The target is a helix-turn-helix protein from Leucobacter: MLLVRQEIGDVLRDFRLQKGRTLRQVAGDASVALGYLSEVERGQKEASSEILAAVADALDTPLSVILGEVSERLAIVEGLSLPMPSRVPDTVPVELVSGYGSELVTR

The starting design is an antibody Fv: VH: EVQLVESGGGLVQPGGSLRLSCAASGYDITYYAMNWVRQAPGKGLEWMGWILASDDSAIYADSVKGRFTFSLDTSKSTAYLQMNSLRAEDTAVYYCARRLISLRSPYWGQGTLVTVSS VL: DIQMTQSPSSLSASVGDRVTITCKASQNIDDELAWYQQKPGKAPKALIYSASRLASGVPYRFSGSGSGTDFTLTISSLQPEDFATYYCQQLDINTSTFGQGTKVEIK

Structure prediction before any mutation:
Amino acid sequence: MLLVRQEIGDVLRDFRLQKGRTLRQVAGDASVALGYLSEVERGQKEASSEILAAVADALDTPLSVILGEVSERLAIVEGLSLPMPSRVPDTVPVELVSGYGSELVTR
Amino acid sequence: EVQLVESGGGLVQPGGSLRLSCAASGYDITYYAMNWVRQAPGKGLEWMGWILASDDSAIYADSVKGRFTFSLDTSKSTAYLQMNSLRAEDTAVYYCARRLISLRSPYWGQGTLVTVSS
Amino acid sequence: DIQMTQSPSSLSASVGDRVTITCKASQNIDDELAWYQQKPGKAPKALIYSASRLASGVPYRFSGSGSGTDFTLTISSLQPEDFATYYCQQLDINTSTFGQGTKVEIK
């Protein structure tokens, strides 16, 4: 999925930058080619599960934390985790539905 | 769901001390940097620094270095801001924020007001 | 340390106007710049990251451009809900700096 690999790439880049690491440092520690990791971060390549695990280790971050962040970002795009704090079992606030609908229409 | 709630703000005299808390829920605070940002009344945002538990590292802005200390208690999922030698110019709303550079879904607390006056 | 200079410090505009806010960095920061919106009494809300990428849930009338030292936030057609103060933030590995803010007032 293009959307999924873009989110994975963004998350890996964000954790790398949070740690103050260069792309070269992480690629070296994960034993992956610098250009390959660059393409993964930009969402141009799908990383295998083995590569994701190696990069997570290089970032001293559990893969479950990395994938959890990816999942959280996808949920927002999918409309599952919204800025409204309320759990409303029977209805969705009209304001929330209209906001997404209007935004998409005005694009 | 990720939530951040600041508490511990209030009125304090110049030279005094205060400890702010930032209770985090919905994620493991070990692996995300916790940022502190303040905003004086009618002024802009001022980044104060950040702390990251997994690296045992903290970075402080020059304006607060030496007077303020960040800490974490990961077992309570809580970040702390210890403020010492407070001055009138430290009067502000203090926010904690979970930082990742992409900021597509940043989480900010609601803020807690600290007023430093005689 | 990197200085971020926003202009203008304030502006007045009518609903439907195109609004442009600029941010200048004292040195090259590539694309590592974010834009925020803050309404009175509220925490800041992210609008743009990586200079030009729209944050999730942000209307498409918001756009960012620039790289290096000169950056622009554009609101293509100002809406009543866009009354707010806007900040740029430089996102460096070791330090971070906000611009001084631009207050947008509805005429």

All structures and binding effects here are computed estimates that still await experimental testing. Binder residues carry H: or L: for the heavy or light chain, target residues have no prefix, and numbering is sequential along each chain.

The heavy chain sits over a helical face, with H:Ala33, H:Leu52 and H:Leu100 gathered around Gln18. H:Tyr31 lies against Thr61, Pro62 and Val65, and H:Tyr32 against Phe15 and Glu69. Salt bridges surround this patch: H:Asp55 to Lys19, H:Arg98 to Glu69 and Glu72, and H:Arg104 to Glu7 and Asp10. In the light chain, L:Asp31 and L:Glu32 pair with Arg13, and L:Arg53 with Asp10.

## Step 1

H:Ile101Lys, in CDR-H3, is predicted to be neutral. Isoleucine only grazes Asp14 and Leu17. Lysine rests against Leu17 but finds no partner for its charge, which may be why it adds little. The starting design remains the running best.

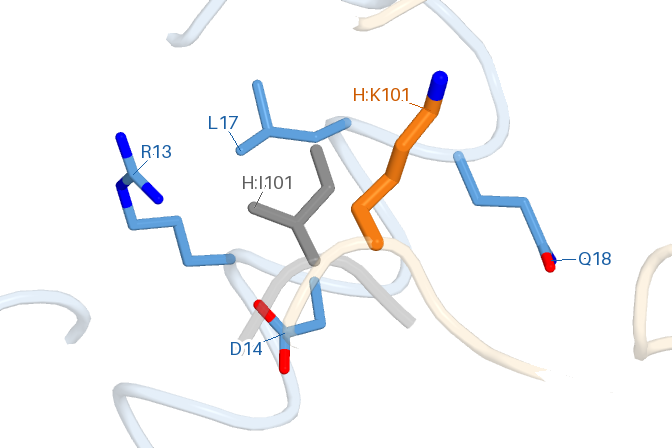
H:Ile101Lys, with the old side chain gray, the new one orange, and target residues Arg13, Asp14, Leu17 and Gln18 blue. The close-ups each come from a single predicted structure, whose polar contacts are dashed; some don't hold up in repeat predictions, and the text doesn't count them.

## Step 2

H:Ser54Thr, in CDR-H2, leaves predicted affinity about level. Both side chains offer a hydroxyl and hydrogen-bond to Lys19, so the chemistry changes little, although neighboring H:Asp55 stops packing against that lysine. The edit is not kept.

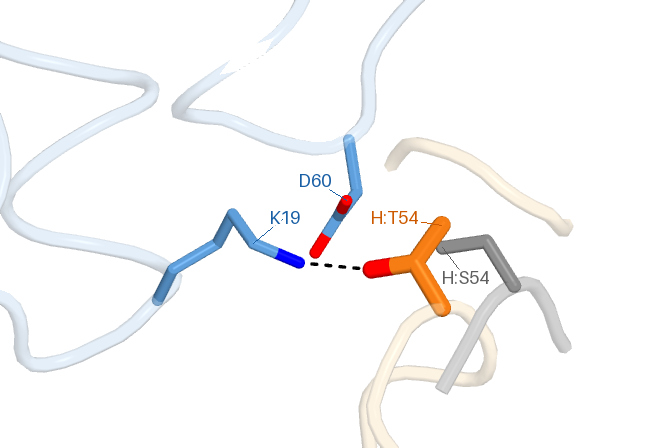
H:Ser54Thr beside target Lys19 and Asp60.

## Step 3

H:Tyr32Glu with H:Asp55Pro gives a poorer predicted binder. In CDR-H1, glutamate still meets Phe15, but replaces the hydrogen bond to Glu69 with a close approach of negative charges. In CDR-H2, proline gives up the Lys19 salt bridge. H:Tyr31 and H:Leu52 also lose their holds on Gln18. Either edit could be responsible, and both are dropped.

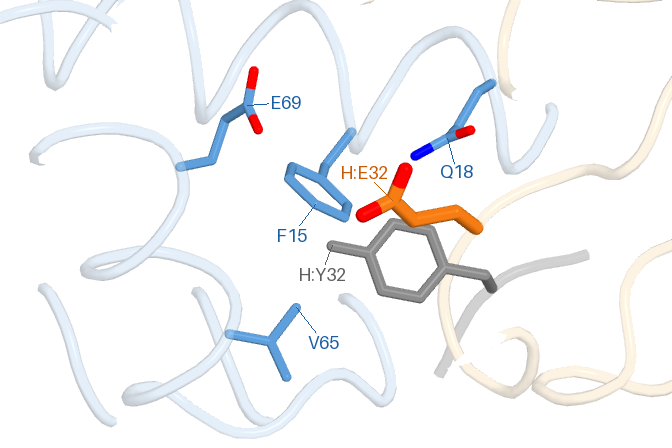
H:Tyr32Glu among target Phe15, Gln18, Val65 and Glu69.

## Step 4

H:Tyr107Arg, in CDR-H3, roughly ties with the running best by the score. Tyrosine only brushes Glu72 and Ile76 here, and arginine finds no lasting partner. H:Arg104 gains packing against Arg73 while H:Arg98 loses its bridge to Glu69, changes that may offset each other. Tyrosine stays.

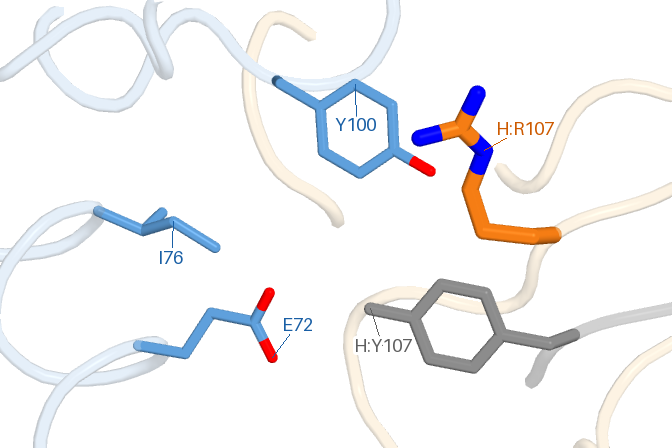
H:Tyr107Arg with target Glu72, Ile76 and Tyr100.

## Step 5

With H:Tyr32Leu and H:Leu100Met, the design is far less likely to bind, by the model. The variant cannot be placed reliably, so there are no new contacts to read. Both original residues press against Phe15 and Glu69, which suggests that this patch needs a particular shape as well as hydrophobicity. Neither edit is kept.

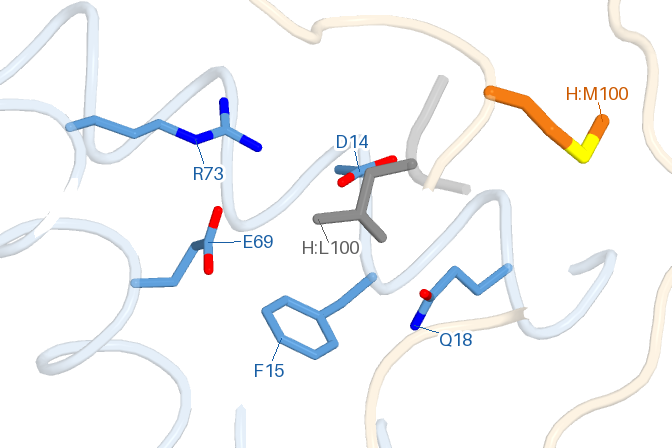
H:Leu100Met with target Asp14, Phe15, Gln18 and Glu69.

## Step 6

H:Ser54Asn with H:Arg104Lys is predicted to be beneficial. Asparagine keeps the hydrogen bond to Lys19 and, with its longer reach, also bonds to the backbone of Asp60. In CDR-H3, lysine keeps the Asp10 salt bridge, lets go of Glu7 and lies against Arg73 despite their like charges. The added backbone bond is a plausible source of the gain, but neither edit is tested alone. Both enter the running best.

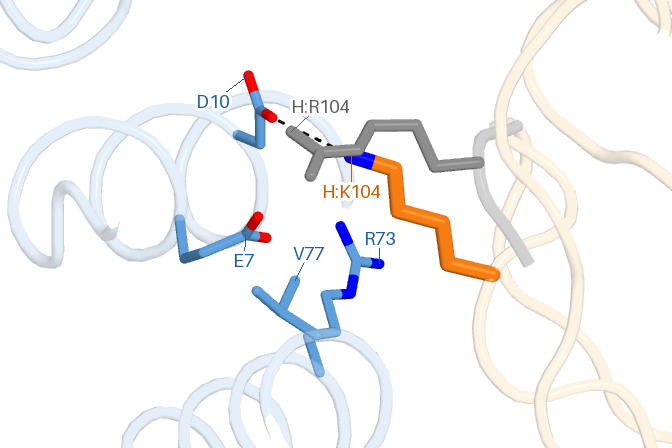
H:Arg104Lys near target Glu7, Asp10, Arg73 and Val77.

## Step 7

After H:Pro106Gln, in CDR-H3, predicted affinity rises. Neither residue contacts the target consistently, so the effect appears indirect. Removing proline's backbone constraint may let the loop settle differently, and adjacent H:Tyr107 now rests against Glu72. The edit is carried forward.

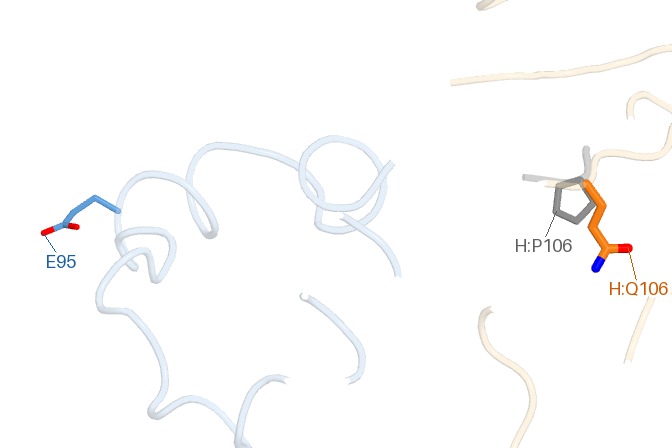
H:Pro106Gln with target Glu95.

## Step 8

H:Tyr31Phe, in CDR-H1, is inferior by the score. Phenylalanine retains the backbone hydrogen bond to Gln18 and the packing against Thr61, Pro62 and Val65. The binder shifts, but the contacts do not explain why removing the hydroxyl matters. Tyrosine is retained.

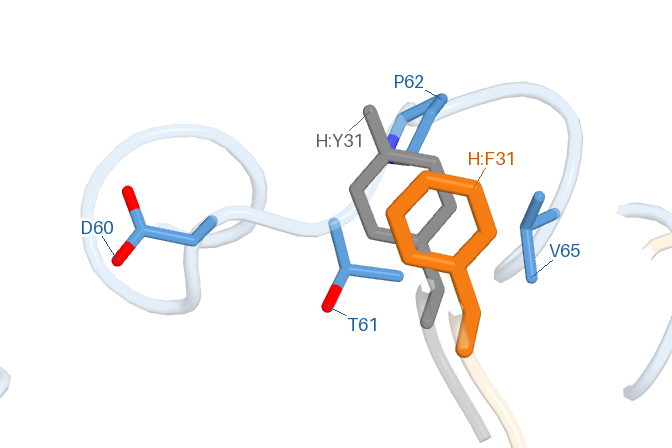
H:Tyr31Phe beside target Asp60, Thr61, Pro62 and Val65.

## Step 9

Together, H:Tyr31His, H:Tyr32Glu and H:Leu100Ile are predicted to be strongly deleterious. No dependable arrangement of the complex emerges. The original residues cover much of the surface from Asp14 and Phe15 across to Pro62 and Glu69. A smaller ring, an acid near Glu69 and a differently branched side chain could each disturb that fit. All are discarded.

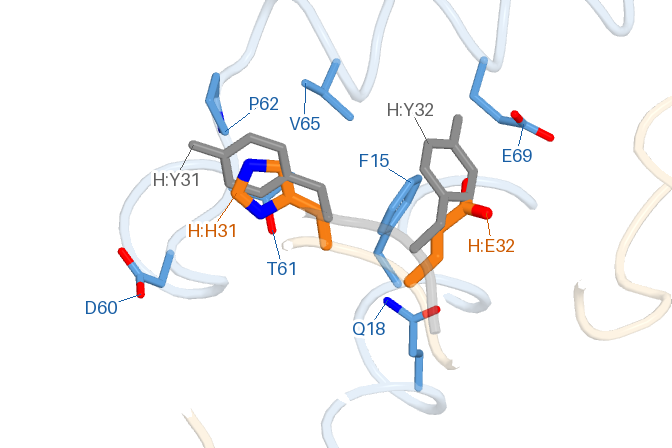
H:Tyr31His and H:Tyr32Glu laid onto the earlier design's pose, near target Phe15, Gln18, Pro62 and Glu69.

## Step 10

With H:Leu100Ser and H:Ser102Asp, both in CDR-H3, predicted affinity falls. Leucine spans Asp14, Phe15, Gln18 and Glu69, whereas the small serine only skims Asp14 and Arg73. H:Asp102 gains a salt bridge to Arg73, but forfeits hydrogen bonding to Asp14 and brings its charge close to Asp10 and Asp14. Lost packing and repulsion probably outweigh the new bridge, and the running best stands.

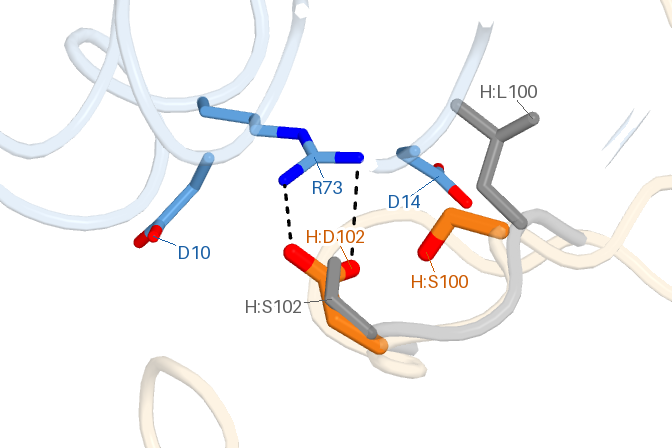
H:Leu100Ser and H:Ser102Asp near target Asp10, Asp14 and Arg73, with the old binder laid onto the new pose.

## Step 11

H:Tyr32Leu, H:Asn54Gln and L:Ser56Met make a much poorer predicted binder. Leucine keeps Phe15 but loses Glu69, having no hydroxyl to offer it. Glutamine holds the Asp60 backbone but releases Lys19, and H:Leu100 comes away from Phe15. In CDR-L2, methionine extends the Ile76 contact to Val77, apparently too little to compensate. None of the edits is kept.

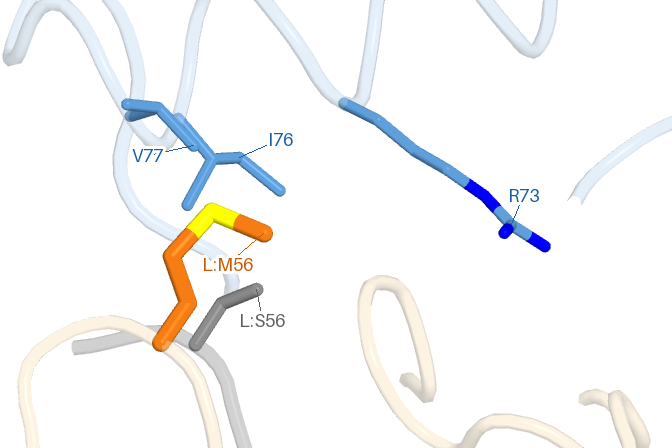
L:Ser56Met near target Arg73, Ile76 and Val77, with the old binder overlaid on the new pose.

## Step 12

The combination of H:Asn54His, H:Lys104Glu and L:Thr95Gly is far inferior by the score. Histidine bonds to Lys19 but misses the Asp60 backbone. Glutamate still lies against Arg73, but trades the Asp10 salt bridge for likely repulsion from Glu7 and Asp10. The CDR-L3 position has no stable target contact before or after, though glycine could loosen the loop. The set is dropped.

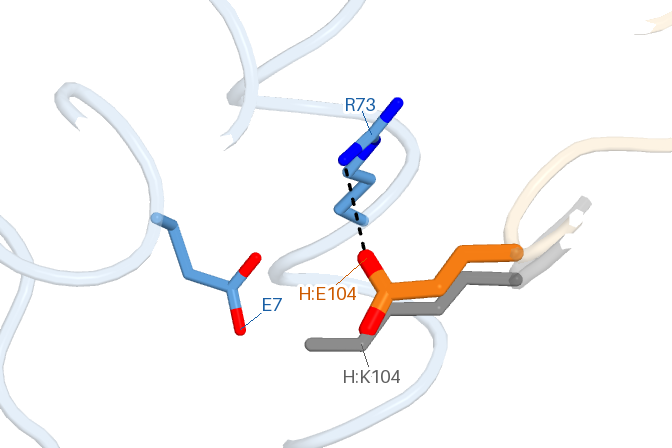
H:Lys104Glu near target Glu7 and Arg73, with the old binder overlaid on the new pose.

## Step 13

H:Leu52Lys, in CDR-H2, makes the design much less likely to bind, by the model. Leucine sits against Gln18, while lysine moves to Lys19 and Gly20. H:Trp50 now reaches Gln18 and Gly20, but H:Tyr31 loses its backbone bond to Gln18, and the bridges from H:Asp55 to Lys19 and H:Arg98 to Glu72 break. A compact nonpolar residue here seems to keep the wider interface aligned, and leucine stays.

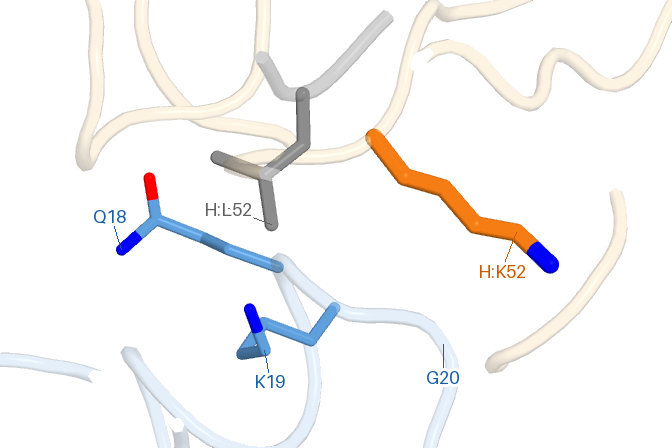
H:Leu52Lys near target Gln18, Lys19 and Gly20, with the old binder overlaid on the new pose.

## Step 14

On making H:Tyr107Gln, predicted affinity falls sharply. In the running best, tyrosine both leans on Glu72 and hydrogen-bonds to it, whereas glutamine holds nothing steadily. Salt bridges to Lys19, Glu69 and Asp10 also disappear. Tyrosine was hardly engaged in step 4, which may explain why replacing it was tolerated then, though the substitute differs too. The edit is rejected.

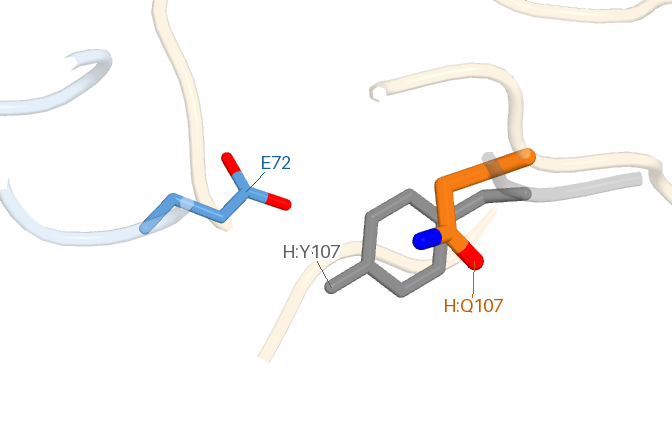
H:Tyr107Gln near target Glu72, with the old binder overlaid on the new pose.

## Step 15

H:Ile101Tyr, H:Lys104Ile and L:Ile93Tyr yield a better predicted binder. Both outgoing isoleucines touch Leu17. In their place, H:Tyr101 lies against Arg73, and L:Tyr93, in CDR-L3, spreads over Gln18, Lys19 and Gly20. H:Leu103 takes up Leu17 and Gln18.

H:Ile104 disengages, giving up the Asp10 bridge but also removing a positive charge beside Arg73. Some contact with Asp14 and Glu69 is lost elsewhere. Broader packing by the rings plausibly outweighs these losses, although no single edit can be credited. All join the running best.

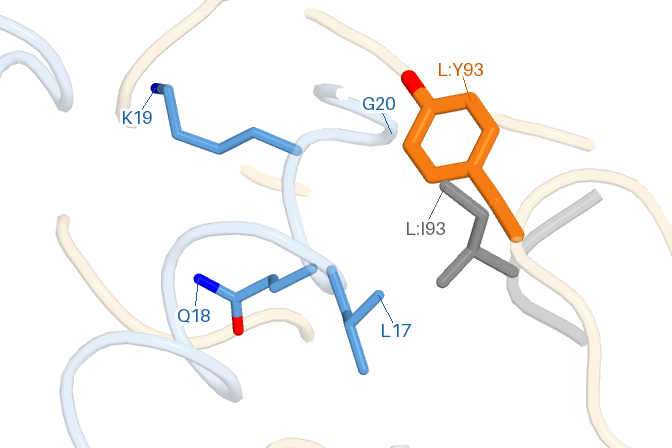
L:Ile93Tyr near target Leu17, Gln18, Lys19 and Gly20, with the old binder overlaid on the new pose.

## Step 16

H:Arg98Thr with H:Tyr107Glu is predicted to be highly deleterious. Arginine's bridges to Glu69 and Glu72 vanish, as does tyrosine's hydrogen bond to Glu72. Neither replacement finds a stable partner, and the binder sits differently. Removing a positive charge while adding a negative one probably suits this acidic patch poorly. The running best is unchanged.

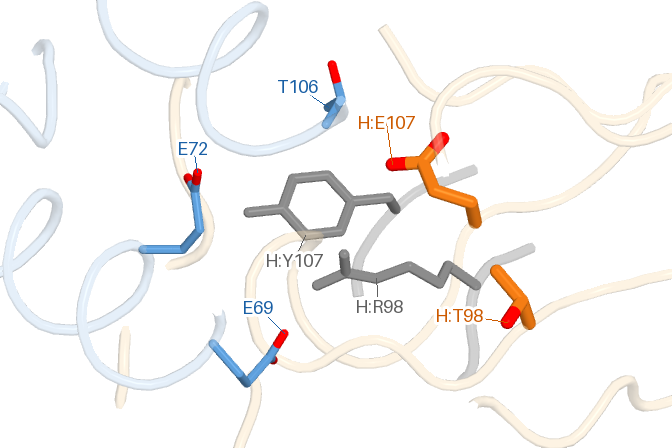
H:Tyr107Glu and H:Arg98Thr with target Glu69, Glu72 and Thr106.

## Step 17

H:Tyr31Trp, H:Leu52His and H:Asp55Trp give a design that is markedly inferior by the score. H:Trp31 keeps tyrosine's contacts, and histidine adds a hydrogen bond to Gln18. H:Trp55 exchanges the Lys19 salt bridge for packing against Gln18 and Lys19 and a bond to the latter's backbone. The local contacts look reasonable, but the binder takes a different pose, perhaps because of the added bulk or lost charge. The edits are not kept.

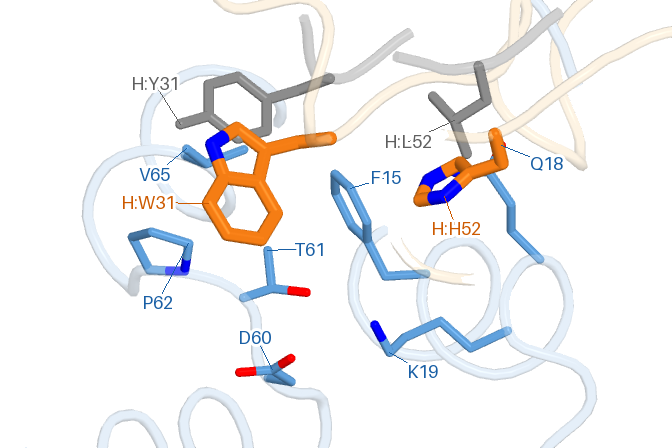
H:Tyr31Trp and H:Leu52His among target Gln18, Lys19, Thr61, Pro62 and Val65.

## The final design

The overall best is the design from step 15: VH: EVQLVESGGGLVQPGGSLRLSCAASGYDITYYAMNWVRQAPGKGLEWMGWILANDDSAIYADSVKGRFTFSLDTSKSTAYLQMNSLRAEDTAVYYCARRLYSLISQYWGQGTLVTVSS VL: DIQMTQSPSSLSASVGDRVTITCKASQNIDDELAWYQQKPGKAPKALIYSASRLASGVPYRFSGSGSGTDFTLTISSLQPEDFATYYCQQLDYNTSTFGQGTKVEIK

It carries H:Ser54Asn, H:Ile101Tyr, H:Arg104Ile, H:Pro106Gln and L:Ile93Tyr. It is a far better predicted binder than the start, and its interface is modelled with confidence.

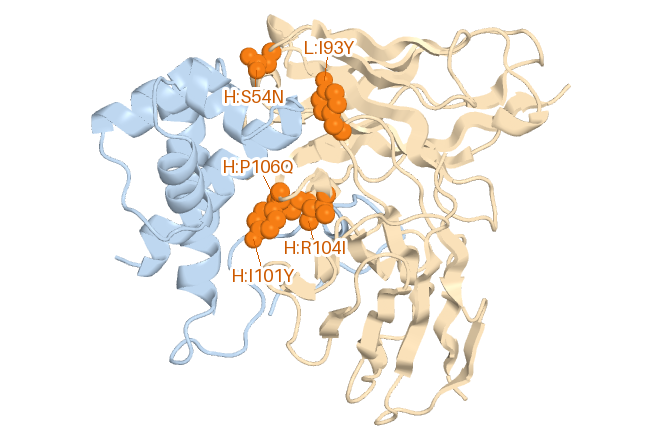
The final complex, with the target pale blue, the binder pale orange and the side chains that differ from the start as orange spheres.

## What this target wants

The predictions favor aromatic and nonpolar side chains around Phe15, Gln18 and the nearby Pro62 surface: H:Tyr31, H:Tyr32, H:Leu52 and H:Leu100. Around these they favor matched polar partners, with H:Asp55 for Lys19, H:Asn54 for Lys19 and the Asp60 backbone, H:Arg98 for Glu69 and Glu72, and H:Tyr107 for Glu72. Single edits support H:Tyr31, H:Leu52, H:Tyr107 in its later setting, and glutamine over proline at H:106. The other preferences, including tyrosines at H:101 and L:93, rest on combined edits.

The predictions disfavor acids facing Glu7, Asp10, Asp14, Glu69 or Glu72, lysine at H:52, and variants that shrink or reshape the central packing residues. A salt bridge at H:104 appears dispensable, and new contacts at the edge do not seem to repay losses at the center.